# Substitutions in a minibinder against a putative pterin-4-alpha-carbinolamine dehydratase

The target is a putative pterin-4-alpha-carbinolamine dehydratase from Bacillaceae.

Target sequence: MSVLSDQEVQMHLTNLPKWSIKEEKWIERRYLFKDYLQGITFVSKIAHLSEETNHHPFINIQYKSIFVSLTSWNAKGLTQLDIDLAKKFDQIYEETTIGSLS

Starting binder: SKLIKRAEKQLKQFRADRKEALKRIEKNPPKLKLEFPEDLDGQGGPMEVEINGAPPKDKKDAKRIKKALDELLDVFEKILDRYLKKLKS

Here is the predicted structure of the unmutated complex.
Amino acid sequence: MSVLSDQEVQMHLTNLPKWSIKEEKWIERRYLFKDYLQGITFVSKIAHLSEETNHHPFINIQYKSIFVSLTSWNAKGLTQLDIDLAKKFDQIYEETTIGSLS
Amino acid sequence: SKLIKRAEKQLKQFRADRKEALKRIEKNPPKLKLEFPEDLDGQGGPMEVEINGAPPKDKKDAKRIKKALDELLDVFEKILDRYLKKLKS
């Protein structure tokens, strides 16, 4: 998997508006939850997906705010895998929070 | 090898931290920091999980938080177990 150029990353981020560049070679998103346990459920789901794809994020759980950061260590930058996983994490978040809004 | 010994130490530390964190939840905010091997996945690199919470609101809340965290930490422990098995194979 090849490293994306800065222009390629910026283009992908237009479709991931809640994600931003962190420390040059990472993307990060803050996920907010109404309930702490909802956030824990979300992390469990993304942990399972990460294991299935064999690509694992940094996860920082600060009560109801969860920061998820992605990079590709071997490539020493961002790859399409980081972008694809970020999209899937957003889908999981939407599914998790929609269930709680009822 | 050097990677195997480091991974075994991380798993041992993870198990100890998990046990202690789960014991403390009834009265204390959950607080954990878990570090994973640098070459955990096929794209390489560590995984890091940091957990900081708030104190449970009541005893019922503590039970729900403990159950949810136990299930989550089981996922992370299994990730380490799989990685260690891969290193030893």

All structures and outcomes described here are computed predictions, untested by experiment.

## L40V/E50D

The first step shortens binder loop residue L40, which rests on target H56, and binder strand residue E50, which hydrogen-bonds to target N60. L40V/E50D is predicted to weaken the interaction, so the starting binder remains the working design. D50 keeps its backbone pairing with target I59 and I61, but the N60 hydrogen bond and position 40's packing disappear, probably for lack of reach.

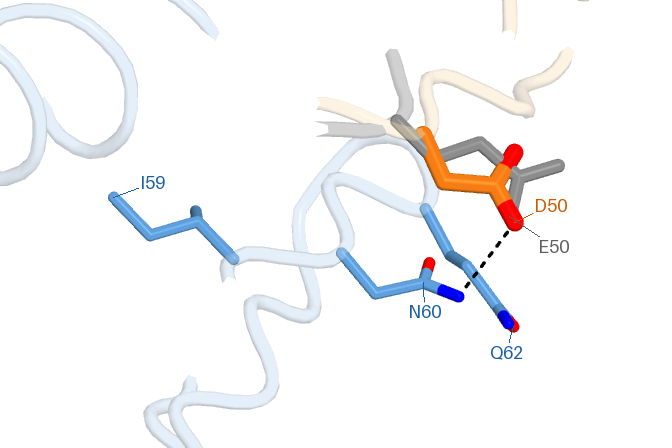
E50D beside target I59, N60 and Q62, with the old side chain gray, the new one orange and target residues blue. Throughout, dashed lines are the polar contacts of just the one model drawn; some don't hold up in repeat predictions, and the text doesn't count them.

## P46G/R82Q

Binder loop residue P46 lies against target F58 and W73, while helical R82 forms a salt bridge with target E51. Should the binder carry P46G/R82Q, its predicted affinity holds roughly steady, and the pair is not retained. Both new residues only graze the target; fresh loop contacts with target N54 and P57 may compensate.

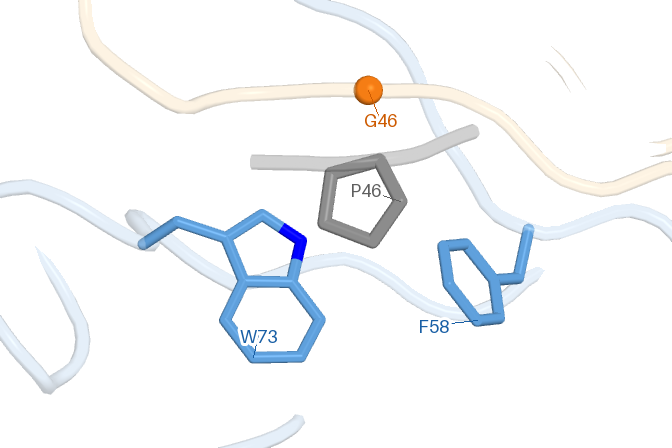
P46G beside target F58 and W73.

## D41M

Binder loop residue D41 touches target N54 and H55 and hydrogen-bonds to H56. In this model, D41M leaves the binder worse at binding. Methionine merely leans on target H56, which binder L40 no longer contacts, suggesting that aspartate's hydrogen bonding helps seat the loop.

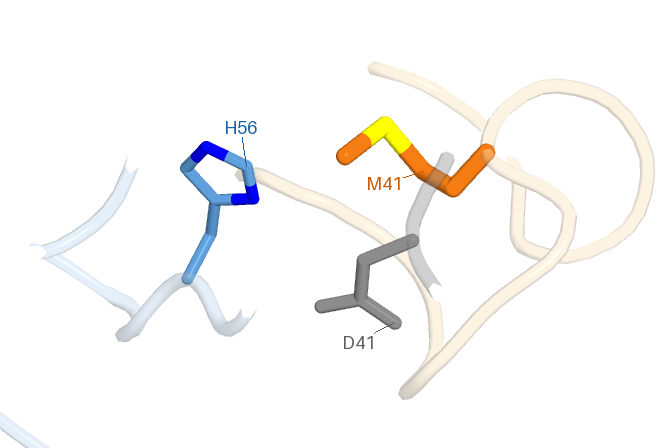
D41M near target H56, with the old binder laid onto the new pose.

## I51V/N52G

On the binder strand, I51 contacts target I61, and N52 pairs with the backbone of target I61 and Y63. For I51V/N52G, the predicted binding verdict is strongly unfavorable. No reliable complex emerges. Reduced packing and glycine's flexibility could each undermine the strand pairing.

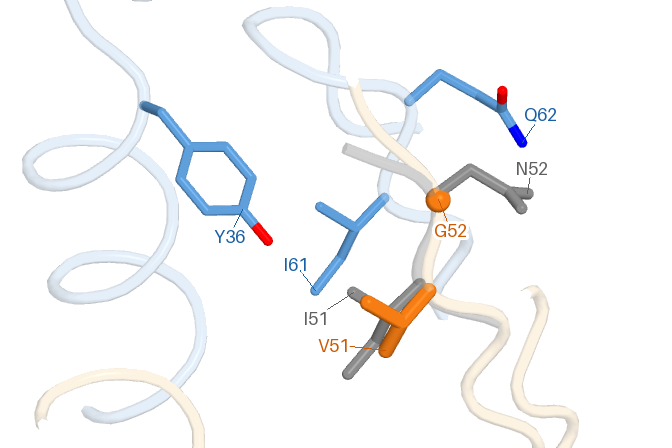
I51V/N52G beside target Y36, I61 and Q62.

## P46F/I65W

This step enlarges binder P46, against target F58 and W73, and helical I65, against target Y36. With P46F/I65W, computed affinity worsens sharply. The binder cannot be placed confidently, perhaps because one or both aromatic rings crowd the interface.

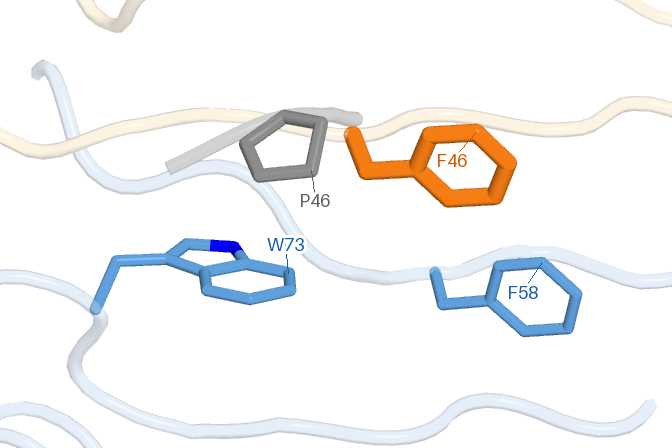
P46F with target F58 and W73.

## L40D/P46A

Binder L40 meets target H56, and binder P46 meets target F58 and W73. Introduced into the working design, L40D/P46A produces a large predicted loss in binding. The bound arrangement becomes uncertain. The earlier tolerance of glycine at 46 casts suspicion on the new charge at 40, although neither substitution is isolated.

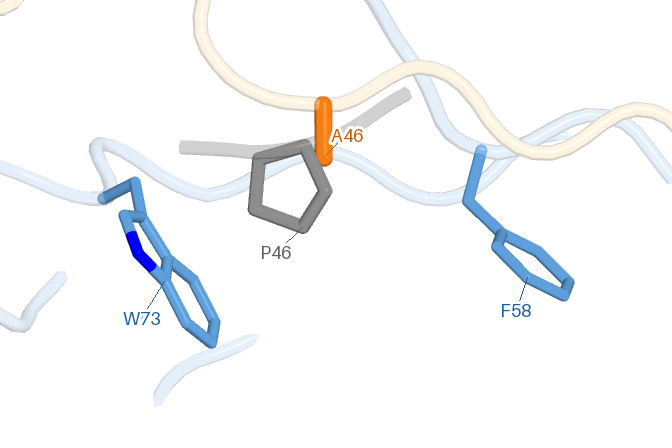
P46A next to target F58 and W73.

## E48M/I79K

Binder strand residue E48 lies against target F58, and helical I79 against target E51. E48M/I79K is expected to weaken the interaction. M48 preserves the old contacts, and K79 gains a salt bridge to target E51 and a hydrogen bond to H56. Losses elsewhere may outweigh these: binder L40 leaves target H56, and binder E50 loses its hydrogen bond to target N60.

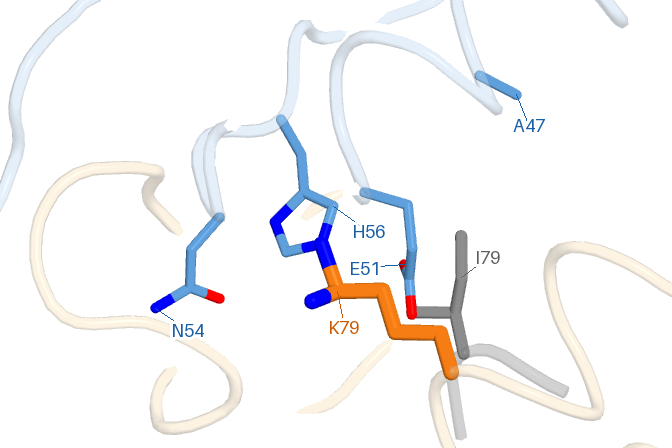
I79K among target A47, E51, N54 and H56.

## D41A/I65Q

Binder D41 engages target N54, H55 and H56, while binder I65 touches target Y36. Should the binder carry D41A/I65Q, its predicted affinity falls. Q65 still reaches target Y36, but A41 hardly contacts the target and binder L40 again loses its packing, so the missing carboxylate is a plausible cause.

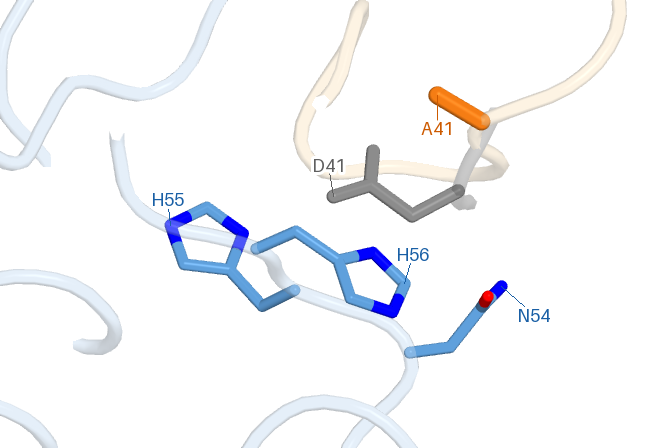
D41A beside target N54, H55 and H56.

## A68I/L72A

On the binder helix, A68 skims target L37 and I40, whereas L72 nestles against target I40, V43 and S44. In this model, A68I/L72A leaves the binder far worse at binding. No dependable placement results; added bulk at 68 apparently cannot replace the leucine and may itself clash.

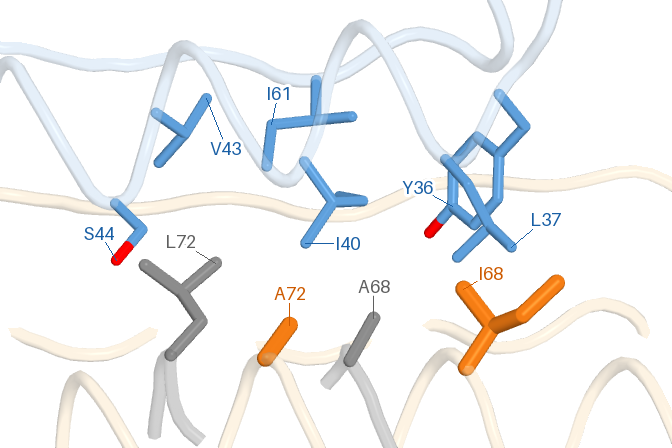
A68I/L72A with target residues including L37, I40, V43 and S44.

## L69R

Binder helix residue L69 makes only marginal contact with target I40. For L69R, the computed binding verdict is strongly unfavorable. The complex is poorly defined. That faint original contact explains little, but leucine may support the binder's own fold.

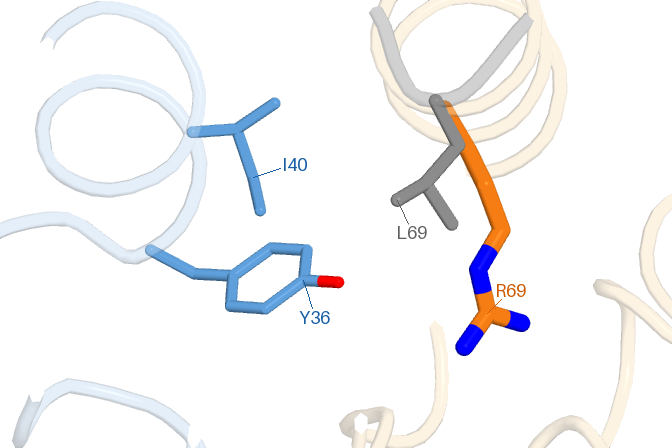
L69R near target Y36 and I40.

## E50V/R82K

Binder E50 pairs with target I59 and I61 and hydrogen-bonds to N60; binder R82 forms a salt bridge with target E51. With E50V/R82K, predicted affinity improves greatly, and this becomes the working design. V50 retains the backbone pairing and packing against target N60, and K82 retains the salt bridge. Valine's preference for strands may help, though its effect is not isolated. In this design, binder G42 and Q43 also make backbone hydrogen bonds, to target N54 and to target W73 and N74, respectively.

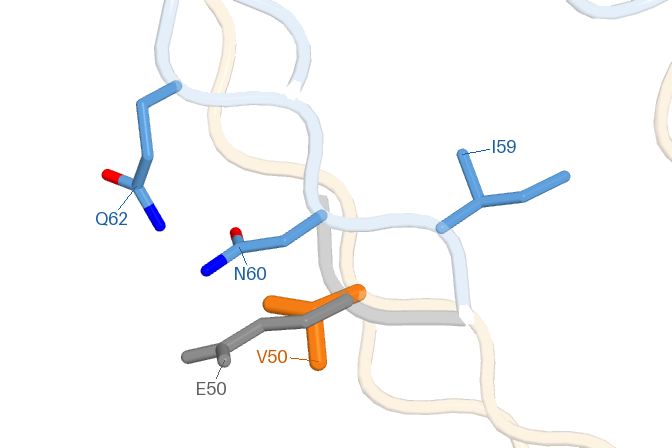
E50V beside target I59, N60 and Q62.

## P46V

Binder P46 still sits against target F58 and W73. Introduced into the new working design, P46V produces a large predicted loss in binding. Valine keeps only the F58 contact, and binder G42 and Q43 lose backbone bonds to target N54 and W73. Proline probably favors a loop shape that branched valine disturbs.

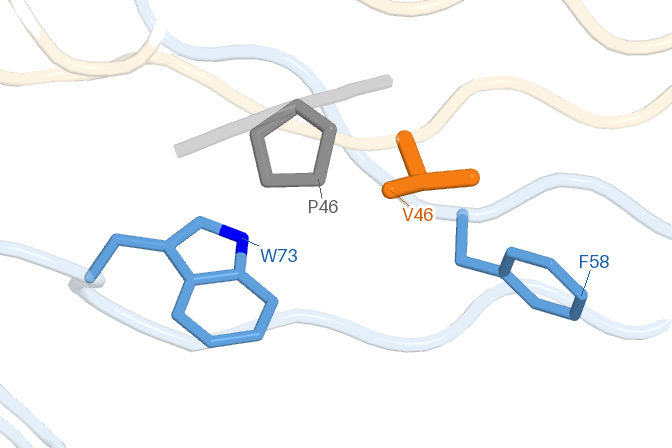
P46V alongside target F58 and W73.

## R64H/L69F

On the binder helix, R64 rests on target L37, and L69 brushes target I40. R64H/L69F is predicted to weaken the interaction severely. Neither replacement makes firm contact, and the binder loop loses contacts with target N54, H55 and F58, hinting at a shift across the interface.

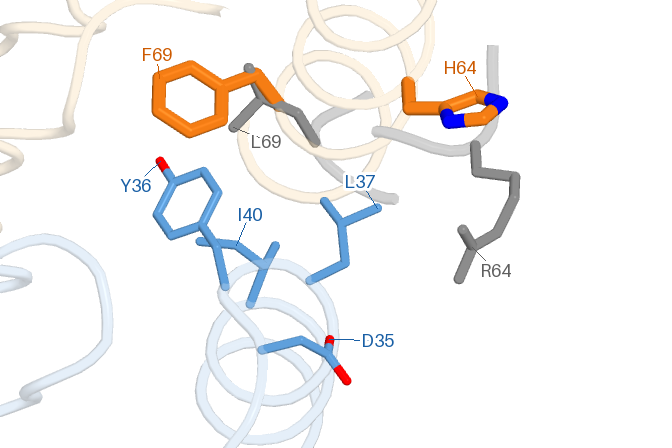
R64H/L69F near target D35, Y36, L37 and I40.

## D41H/A54S

Binder D41 now hydrogen-bonds to target H55 and H56, and binder loop residue A54 touches target Y63. Should the binder carry D41H/A54S, its expected affinity falls steeply. H41 only grazes the target and S54 makes no lasting contact; either loss could be responsible.

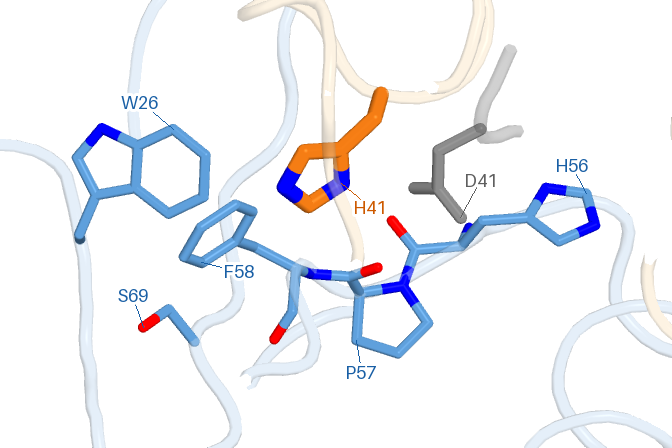
D41H near target H56, P57 and F58, with the old binder superposed on the new pose.

## D41T/N52P

This step replaces binder D41, bonded to target H55 and H56, and binder N52, paired with target I61 and Y63. In this model, D41T/N52P leaves the binder much worse at binding. No trustworthy complex is obtained. Proline lacks the amide hydrogen used in strand pairing and threonine lacks the carboxylate, so both may contribute.

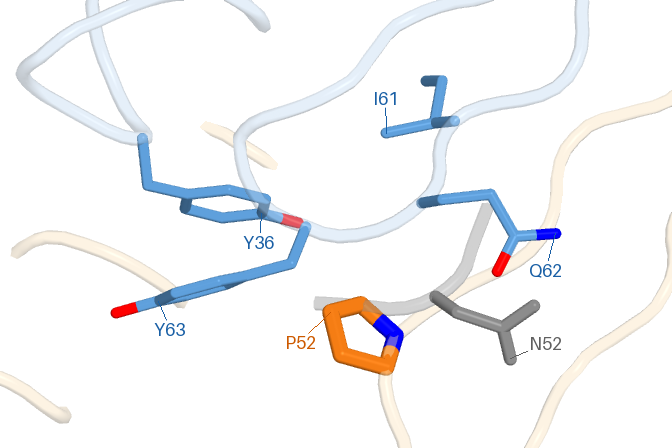
N52P among target Y36, I61, Q62 and Y63.

## D41S

Here binder D41, the partner of target H55 and H56, changes alone. For D41S, the predicted binding verdict is strongly unfavorable. Serine just skims target N54, and neighboring binder residues L40, G42 and Q43 lose contacts. A small polar group seems insufficient to organize this loop.

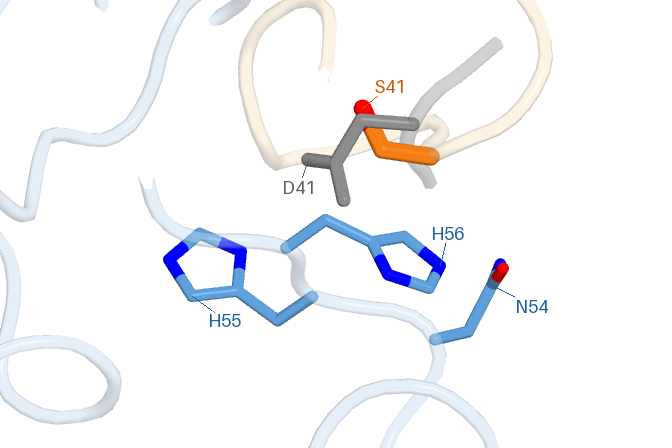
D41S with target N54, H55 and H56.

## K82L

Binder helix residue K82 forms a salt bridge with target E51. With K82L, computed affinity improves, and the substitution joins the working design. Leucine scarcely touches target E51; binder D41 gains a hydrogen bond to the backbone of target H55, while binder I65 leaves target Y36. These contacts do not clearly explain the gain, but the salt bridge appears dispensable.

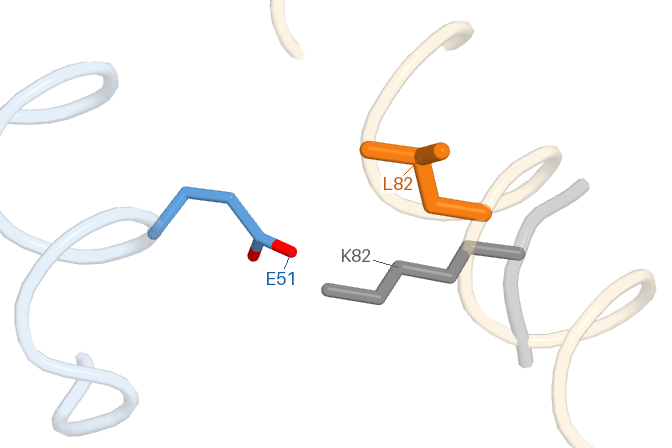
K82L beside target E51.

## I51Y

Binder strand residue I51 lies against target I61. Introduced into the working design, I51Y produces a large predicted loss in binding. The binder's position becomes uncertain, plausibly because tyrosine is too large and polar for this hydrophobic contact.

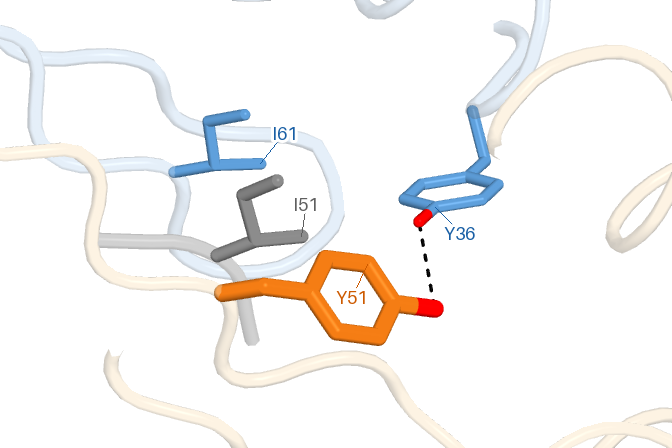
I51Y near target Y36 and I61.

## V49K/K86V

Binder strand residue V49 contacts target I59, while helical K86 hardly reaches target E51. V49K/K86V is expected to weaken the interaction greatly. No convincing bound arrangement is found. Burying a charge at 49 is the likelier cause, though the substitutions are not separated.

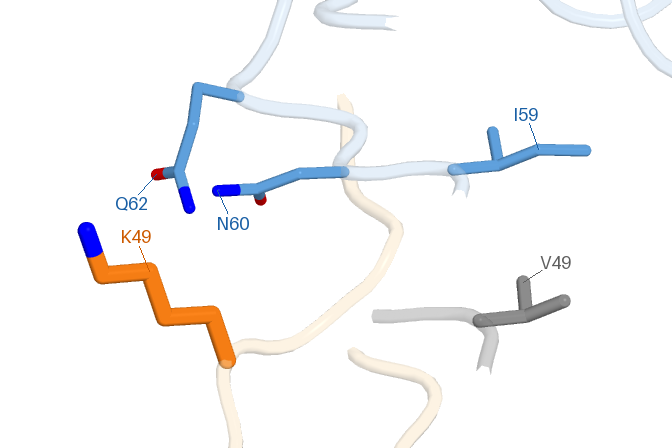
V49K near target I59, N60 and Q62, with the variant laid onto the earlier design's pose.

## E50V/R82L and what the target favors

The best design carries E50V/R82L, position 82 having passed through lysine, and is predicted to bind far better than the start, in a confidently modelled complex.

Final binder: SKLIKRAEKQLKQFRADRKEALKRIEKNPPKLKLEFPEDLDGQGGPMEVVINGAPPKDKKDAKRIKKALDELLDVFEKILDLYLKKLKS

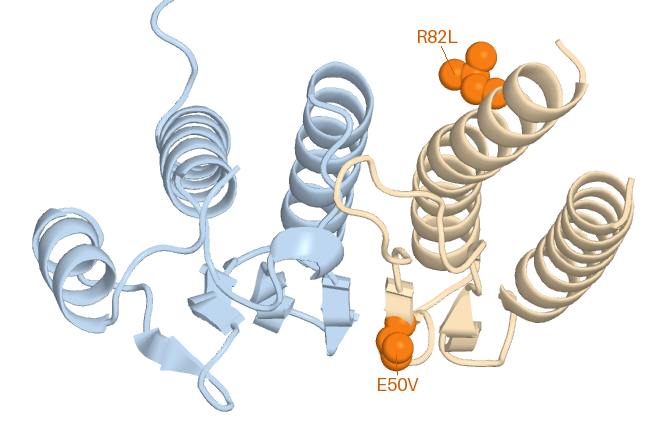
The whole final complex, with the target pale blue, the binder pale orange and side chains that differ from the start as orange spheres.

The predictions favor a binder strand, residues 48 to 52, whose backbone pairs with target I59, I61 and Y63. Branched hydrophobic residues suit its center, as in V49, V50 and I51. Tyrosine at 51 is disfavored, as are paired substitutions that include lysine at 49 or glycine or proline at 52.

They also favor a binder loop with aspartate at 41, hydrogen-bonded to target H55 and H56; every variant replacing it fares worse. Around it, binder L40 covers target H56, binder G42 and Q43 supply backbone hydrogen bonds, and binder P46 fits against target F58 and W73, where valine is best avoided.

Finally, they favor a hydrophobic face on the binder helix, with L72 against target I40, V43 and S44, supported by binder V75, F76 and I79. Binder L69 is best retained despite its faint contact. Salt bridges to target E51 appear unnecessary: leucine is preferred to lysine at binder position 82, and the variant adding a bridge from position 79 is predicted to bind less well.